A binder at this site has to satisfy mixed chemistry. The target, a head-tail connector protein from Paenibacillus larvae, presents helices where aromatic and aliphatic side chains sit among amides and charges, followed by a tail with exposed backbone. The binder here was an antibody Fv, numbered sequentially along each chain. All complexes were modelled, so structures and binding outcomes alike are predictions rather than measurements.

Target: GDQTLSTLLESAKEYLANTGVKESNNYLYKLAVMVWVSIYYEMDDRTLDKLKQSLQTMILQLREVPAT

Starting design: VH: EVQLQESGPSLVKPSQTLSLTCSVTGVSITKRDWNWIRKFPGNKFEYMGYIDYVGWTNYNPSLKSRISFTRDTSKNQFYLKLNSVTTEDTATYYCAIMLEWIWGAGTTVTVSS VL: DVVMTQSPVSLPVSLGDQASISCRSSQSLLTVQGDNNLHWFLQKPGQSPKLLIYKASNRYSGVPDRFSGSGSGTDFTFKISRVEAEDLGVYFCFQALTLPLTFGGGTKLEIK

Co-folded model of the target and the binder:
Amino acid sequence: GDQTLSTLLESAKEYLANTGVKESNNYLYKLAVMVWVSIYYEMDDRTLDKLKQSLQTMILQLREVPAT
Amino acid sequence: EVQLQESGPSLVKPSQTLSLTCSVTGVSITKRDWNWIRKFPGNKFEYMGYIDYVGWTNYNPSLKSRISFTRDTSKNQFYLKLNSVTTEDTATYYCAIMLEWIWGAGTTVTVSS
Amino acid sequence: DVVMTQSPVSLPVSLGDQASISCRSSQSLLTVQGDNNLHWFLQKPGQSPKLLIYKASNRYSGVPDRFSGSGSGTDFTFKISRVEAEDLGVYFCFQALTLPLTFGGGTKLEIK
Repeated sequence: GDQTLSTLLESAKEYLANTGVKESNNYLYKLAVMVWVSIYYEMDDRTLDKLKQSLQTMILQLREVPAT
Repeated sequence: EVQLQESGPSLVKPSQTLSLTCSVTGVSITKRDWNWIRKFPGNKFEYMGYIDYVGWTNYNPSLKSRISFTRDTSKNQFYLKLNSVTTEDTATYYCAIMLEWIWGAGTTVTVSS
Repeated sequence: DVVMTQSPVSLPVSLGDQASISCRSSQSLLTVQGDNNLHWFLQKPGQSPKLLIYKASNRYSGVPDRFSGSGSGTDFTFKISRVEAEDLGVYFCFQALTLPLTFGGGTKLEIK
């Protein structure tokens, strides 16, 4: 339900924060959150691999390095 | 204070599997991305890949058929295995959190008959 | 893979000299956010790498202001305005725009 999706959205934000991506209103950030959530529901291995690759590309684009 | 320490054999024979451990203190490995990097003689660094805090891995394609990363969250350790080593795998191996620029001291592995 | 080309390989200097190191990438390192994912670090013998400059031009915490970086896209420069004995070692650039991360070949800063 709504509570499950809310929990997944918070988990996506936590994942991204731990990779060095700060929460923002940036479209790419919002897309990264949605891709993370999509990975959670994906059953097909090839699609899962493509989603993970896309997520990593977005993280590298969004990452603030070094974190001070 | 976060600290990383590499451990494993200093000498491995060709065709064997190299196994290294990174022991982490000061933070749980269920946080961050956990990286392996190696430095060859002659000042050449090669990024080997990472295992992230949920257990997802990314490997350098140059090593893809020979390498695997695993972890043990209860021991707060993550691991590298590199199969079928040759003398070209002789290097100093580092574990690191690249985001925060925290590196282990490195462990030198020689692959020799 | 993004190829990182660093020059010179060896840079002999006298203490107090300026030093300049070049790094070129085979593709643009400019992000969609307008910064460059190009970083510089120093490694001294027996020590772990020490980050100096991140995102082309920002000094890392604790790094003296005699160290600077500049450039954008594919061409980057690292400078030391007045070399001190503690600055000797091997300097590297690396890119963090795409995986795998890739590194320059290093520049050994040494006394003439």

Each trial was built on the best design so far, the working design, and compared with it.

## Trial 1: Heavy-chain 99

With heavy-chain Leu99Pro in CDR-H3, predicted binding became much stronger. Leucine had rested against target Gly20 and Arg63, and proline kept the Arg63 contact. Elsewhere, heavy-chain Arg32 gained hydrogen bonding to the target's Asn18 backbone, and heavy-chain Tyr53 reached target Thr19. The compact, rigid ring may have helped neighbouring loops settle. Pro99 joined the working design.

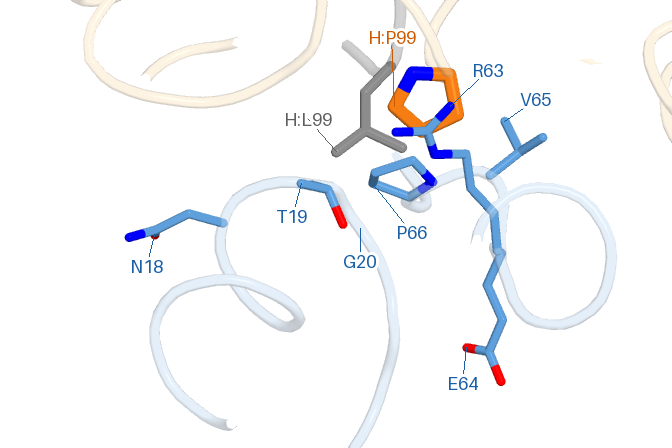
Heavy-chain Leu99Pro near target Gly20 and Arg63, with the old side chain gray, the new one orange and target residues blue. Only one of the repeated predictions is pictured each time, with dashes for its possible hydrogen bonds; only those that persist from model to model count as bonds in the text.

## Trial 2: Heavy-chain 98

Heavy-chain Met98Gln in CDR-H3 produced equivalent predicted binding. Glutamine lay against target Arg63 as methionine had and added a hydrogen bond, but heavy-chain contacts with target Tyr15 and Gln56 were lost. Met98 stayed.

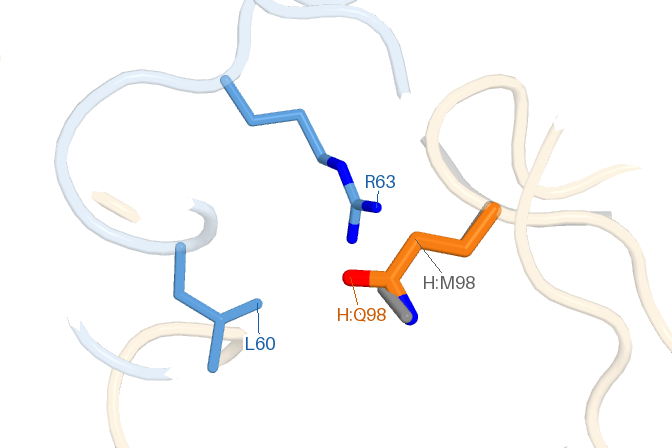
Heavy-chain Met98Gln with target Leu60 and Arg63.

## Trial 3: Light-chain 61

Carrying light-chain Ser61Thr in CDR-L2, the modelled complex appeared about as stable as the working design. Serine had packed against target Thr68, while threonine only grazed Ala67 and Thr68. This peripheral contact seemed to matter little, and Ser61 remained.

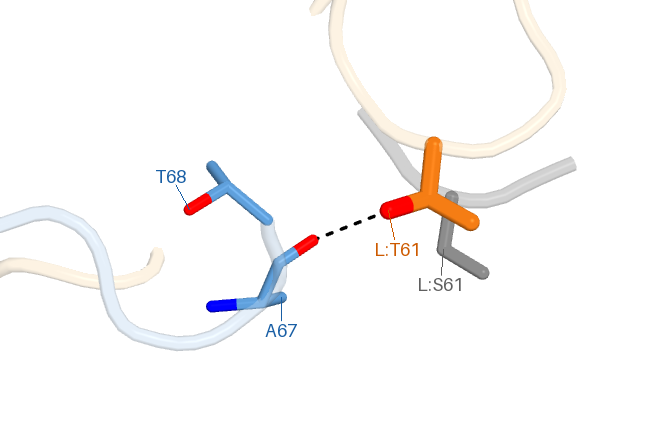
Light-chain Ser61Thr with target Ala67 and Thr68.

## Trial 4: Light-chain 32 and 96

Light-chain Val32Thr/Ala96Gly left predicted binding essentially unchanged. In CDR-L1, threonine gave up valine's packing on target Leu28 and Gln61 but preserved the backbone hydrogen bond to Gln61. Position 96 in CDR-L3 hardly reached target Leu60 in either form. Neither mutation was kept.

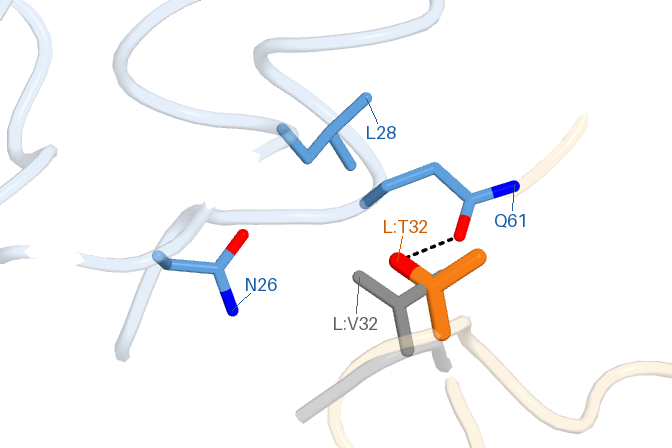
Light-chain Val32Thr with target Leu28 and Gln61.

## Trial 5: Light-chain 97

With light-chain Leu97Gln in CDR-L3, the binder was expected to bind much like the working design. Leucine's packing on target Gln61 gave way to glancing contact with Leu60 and Gln61, suggesting that it contributed little. Leu97 stayed.

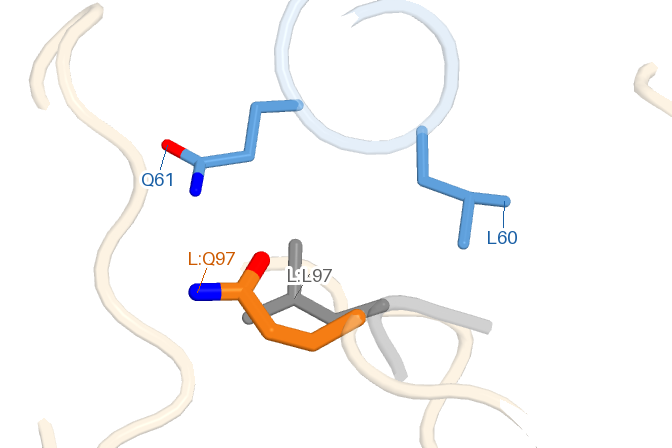
Light-chain Leu97Gln with target Leu60 and Gln61.

## Trial 6: Heavy-chain 32

Heavy-chain Arg32Ser in CDR-H1 gave comparable predicted binding. Serine retained the backbone-to-backbone hydrogen bond with target Asn18, while arginine's additional bond to that backbone disappeared. The long side chain looked dispensable, though it remained in the working design.

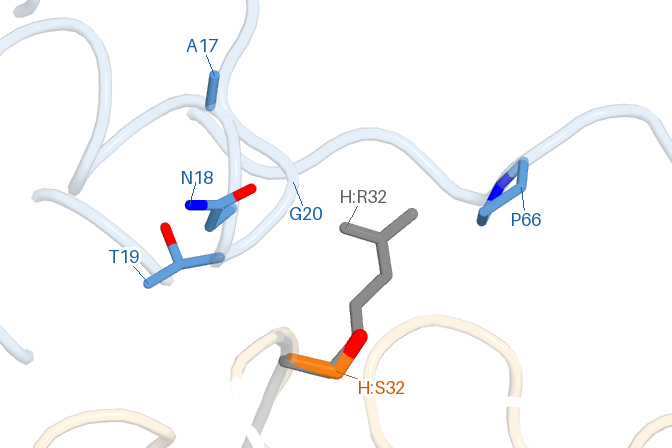
Heavy-chain Arg32Ser near target Asn18 and Thr19.

## Trial 7: Heavy-chain 56

With heavy-chain Trp56Pro in CDR-H2, the modelled complex appeared less stable. Tryptophan had spread across target Tyr15, Ile39 and Lys52, whereas proline made no lasting contact. The small ring probably left this largely hydrophobic patch uncovered. Trp56 stayed.

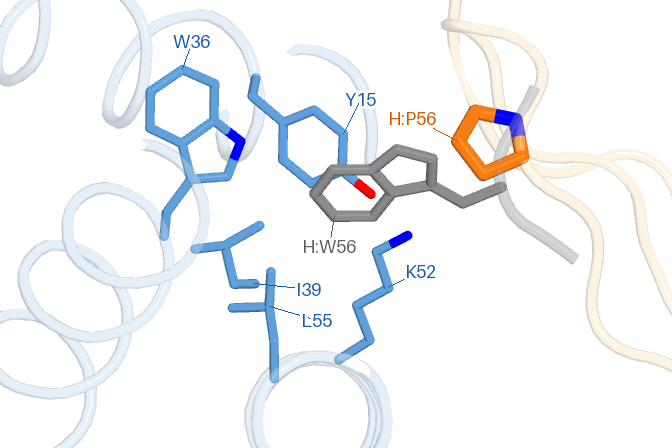
Heavy-chain Trp56Pro with target Tyr15, Ile39 and Lys52.

## Trial 8: Heavy-chain 33

Heavy-chain Asp33Leu in CDR-H1 severely impaired predicted binding. Aspartate's salt bridge to target Arg63 was replaced by packing on Thr19. That nonpolar contact apparently could not make up for depriving the arginine of its counter-charge. Asp33 was retained.

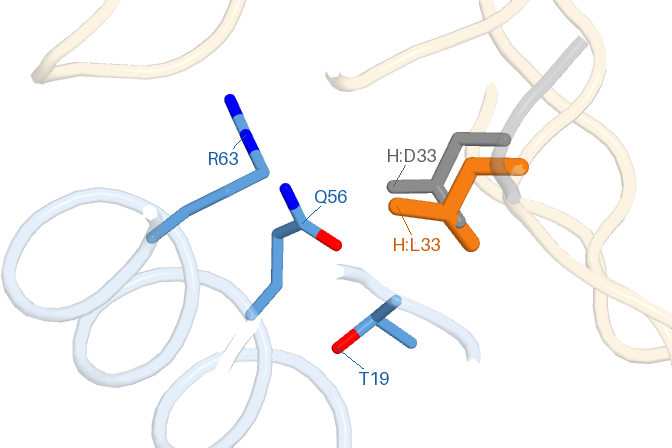
Heavy-chain Asp33Leu with target Thr19 and Arg63.

## Trial 9: Heavy-chain 32 and 52

Heavy-chain Arg32Tyr/Asp52Tyr made a much weaker predicted binder. Tyr32 kept the backbone-to-backbone bond with target Asn18. In CDR-H2, Tyr52 traded aspartate's hydrogen bond to target Tyr15 for packing on Tyr15 and Thr19, and heavy-chain Asn58 lost hold of target Gln56. Crowding at 52 is plausible, but neither mutation was tested alone. Both were dropped.

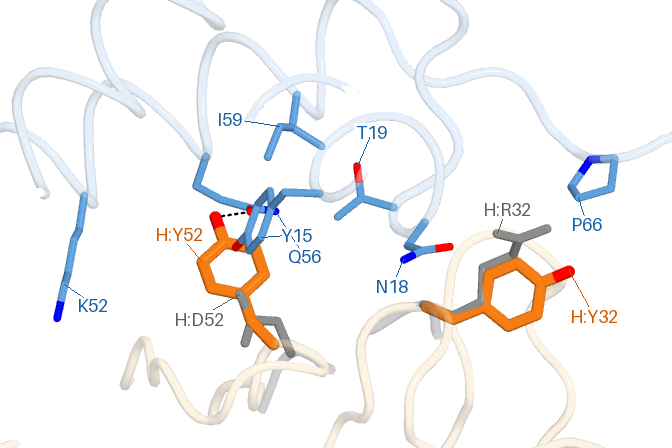
Heavy-chain Arg32Tyr/Asp52Tyr near target Tyr15, Asn18 and Thr19.

## Trial 10: Heavy-chain 56

Heavy-chain Trp56Phe loosened predicted binding. Phenylalanine still lay against target Ile39 and Lys52 but no longer packed on Tyr15. Together with the proline result, this suggested that the patch needs the breadth of an indole ring. Trp56 stayed.

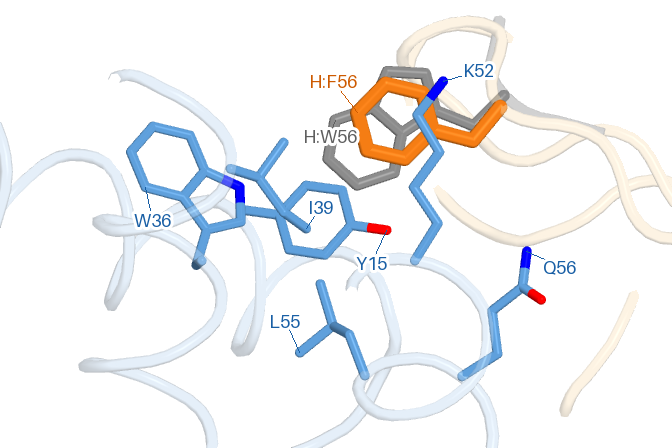
Heavy-chain Trp56Phe with target Tyr15, Ile39 and Lys52.

## Trial 11: Heavy-chain 53

Carrying heavy-chain Tyr53Asn in CDR-H2, the modelled complex appeared more stable. Asparagine preserved the hydrogen bond to the target's Tyr15 backbone and the packing on Tyr15 and Asn18, giving up only Thr19. A small amide may suit this partly polar helix face, though no new contact explained the gain. Asn53 entered the working design.

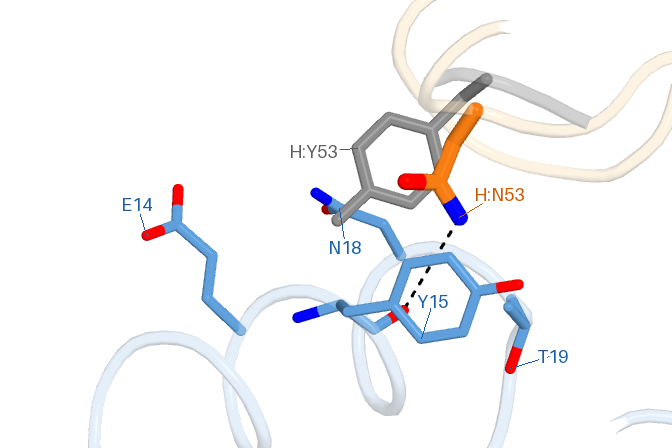
Heavy-chain Tyr53Asn with target Tyr15, Asn18 and Thr19.

## Trial 12: Heavy-chain 99

The reversion heavy-chain Pro99Leu greatly impaired predicted binding. Where proline had packed on target Arg63, leucine merely brushed Thr19, Gly20 and the tail. Heavy-chain Met98 also lost Arg63, and hydrogen bonds to target Asn18 and Gln56 disappeared. This supported the idea that proline organizes its surroundings, and Pro99 remained.

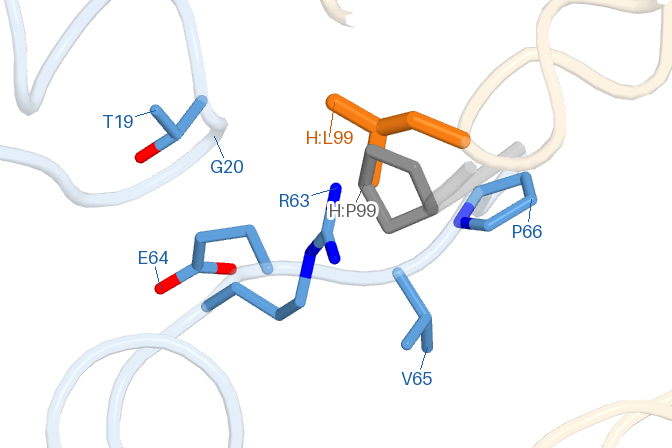
Heavy-chain Pro99Leu near target Thr19, Gly20 and Arg63.

## Trial 13: Heavy-chain 33 and light-chain 54

With heavy-chain Asp33Arg/light-chain Tyr54Trp, the binder was predicted to be far weaker. Arg33 lost the salt bridge to target Arg63, instead hydrogen bonding to Gln56 and packing on Ile59. At framework position 54, tryptophan contacted target Val65 as tyrosine had. Given Asp33Leu, the charge reversal was the likelier cause, though it was not isolated. Neither mutation was kept.

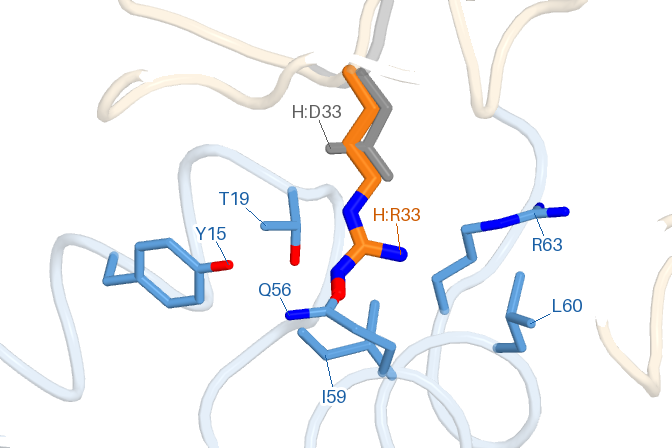
Heavy-chain Asp33Arg with target Gln56, Ile59 and Arg63.

## Trial 14: Heavy-chain 50 and light-chain 33

Heavy-chain Tyr50Ile/light-chain Gln33Val produced tighter predicted binding. Both mutations shed direct contacts: in CDR-H2, tyrosine's hydrogen bond and packing with target Gln56, and in CDR-L1, glutamine's with target Leu62. Heavy-chain Arg32 also released target Asn18.

In exchange, heavy-chain Lys31 formed a salt bridge with target Glu14, heavy-chain Asp33 packed on target Thr19, and light-chain Thr31 met target Gln61. The smaller side chains may have let the antibody reseat, but neither could be credited alone. Both joined the working design.

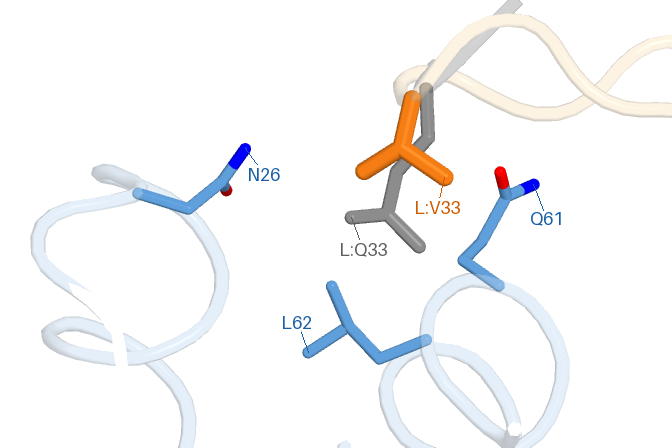
Light-chain Gln33Val with target Asn26, Gln61 and Leu62.

## Trial 15: Light-chain 39 and 97

Carrying light-chain His39Phe/Leu97Phe, the modelled complex appeared less stable. Phe39 in CDR-L1 packed on target Val65, which histidine had only skimmed. Phe97 took over leucine's contact with target Gln61, while light-chain Val32 lost its packing there. Added bulk may have displaced a neighbour, but the cause was unclear. Both mutations were discarded.

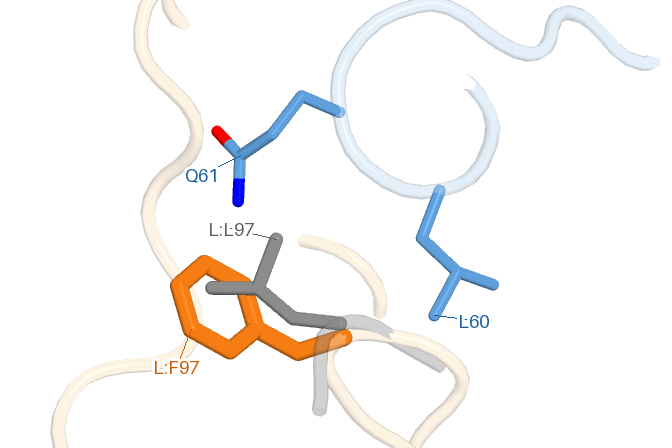
Light-chain Leu97Phe with target Leu60 and Gln61.

## Trial 16: Heavy-chain 31

Heavy-chain Lys31Ser in CDR-H1 sharply reduced predicted binding. The salt bridge to target Glu14 vanished, leaving serine faintly touching Asn18. Heavy-chain Asp52 and Asn53 lost contacts with target Tyr15, and new hydrogen bonds to target Gln56 did not compensate. Lysine probably anchored the antibody along this helix, and it stayed.

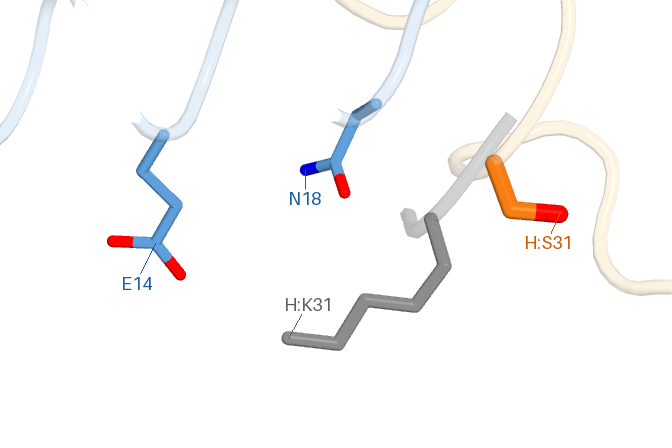
Heavy-chain Lys31Ser with target Glu14 and Asn18.

## Trial 17: Heavy-chain 100 and light-chain 60

With heavy-chain Glu100Gly/light-chain Tyr60Pro, predicted binding became much weaker. Glycine in CDR-H3 gave up glutamate's packing on target Pro66, and proline in CDR-L2 lost tyrosine's contact with target Val65. Uncovering this nonpolar stretch of tail probably hurt, although altered loop shapes could also have contributed. Neither mutation was kept.

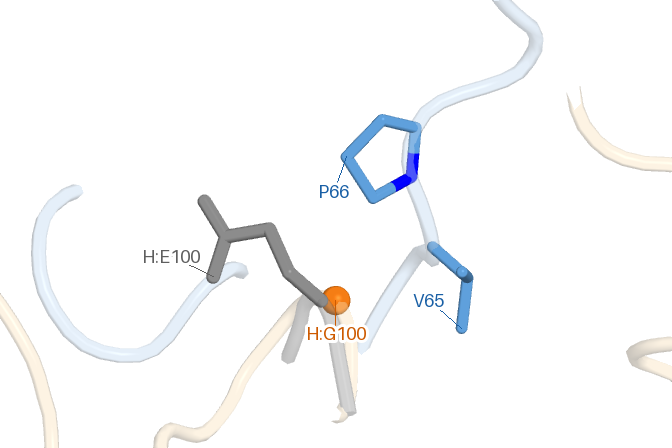
Heavy-chain Glu100Gly with target Val65 and Pro66.

## What this target wants

The best design came from trial 14 and carried heavy-chain Tyr50Ile/Tyr53Asn/Leu99Pro with light-chain Gln33Val. It was predicted to bind far better than the starting design, with a confidently modelled interface.

Final design: VH: EVQLQESGPSLVKPSQTLSLTCSVTGVSITKRDWNWIRKFPGNKFEYMGIIDNVGWTNYNPSLKSRISFTRDTSKNQFYLKLNSVTTEDTATYYCAIMPEWIWGAGTTVTVSS VL: DVVMTQSPVSLPVSLGDQASISCRSSQSLLTVVGDNNLHWFLQKPGQSPKLLIYKASNRYSGVPDRFSGSGSGTDFTFKISRVEAEDLGVYFCFQALTLPLTFGGGTKLEIK

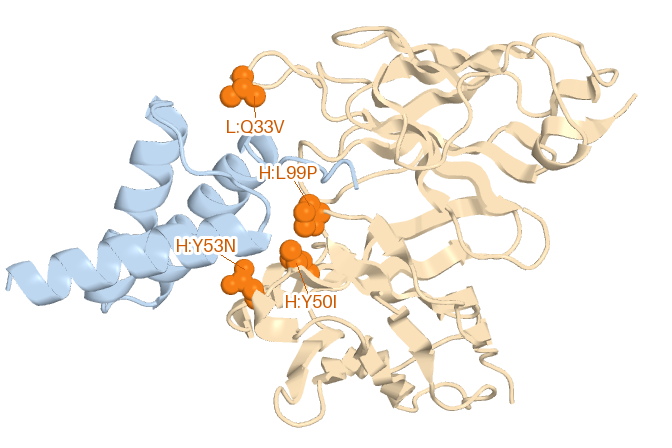
The final complex, with the target pale blue, the binder pale orange and side chains that differ from the start as orange spheres.

The predictions favor complementary charges in CDR-H1: heavy-chain Lys31 facing target Glu14, and heavy-chain Asp33 facing target Arg63, with the compact heavy-chain Pro99 packed against that arginine. In CDR-H2, they favor the broad ring of Trp56 across target Tyr15, Trp36, Ile39 and Lys52, a small polar Asn53 beside target Tyr15 and, less certainly, Asp52 hydrogen bonding to that tyrosine. Heavy-chain Ile50 and light-chain Val33 were supported only as a pair.

Along the target's tail, the models favor keeping Val65 covered by light-chain Tyr54 and Tyr60, and Pro66 by heavy-chain Pro99 and Glu100. Light-chain Asn37 and Lys55 also hydrogen bonded to the target backbone at Leu60 and Arg63, though neither was varied.

The predictions argue against breaking either salt bridge, shrinking heavy-chain Trp56 or returning leucine to heavy-chain 99. Paired mutations that introduced aromatic bulk also fared poorly, and an extra contact was no guarantee of better predicted binding.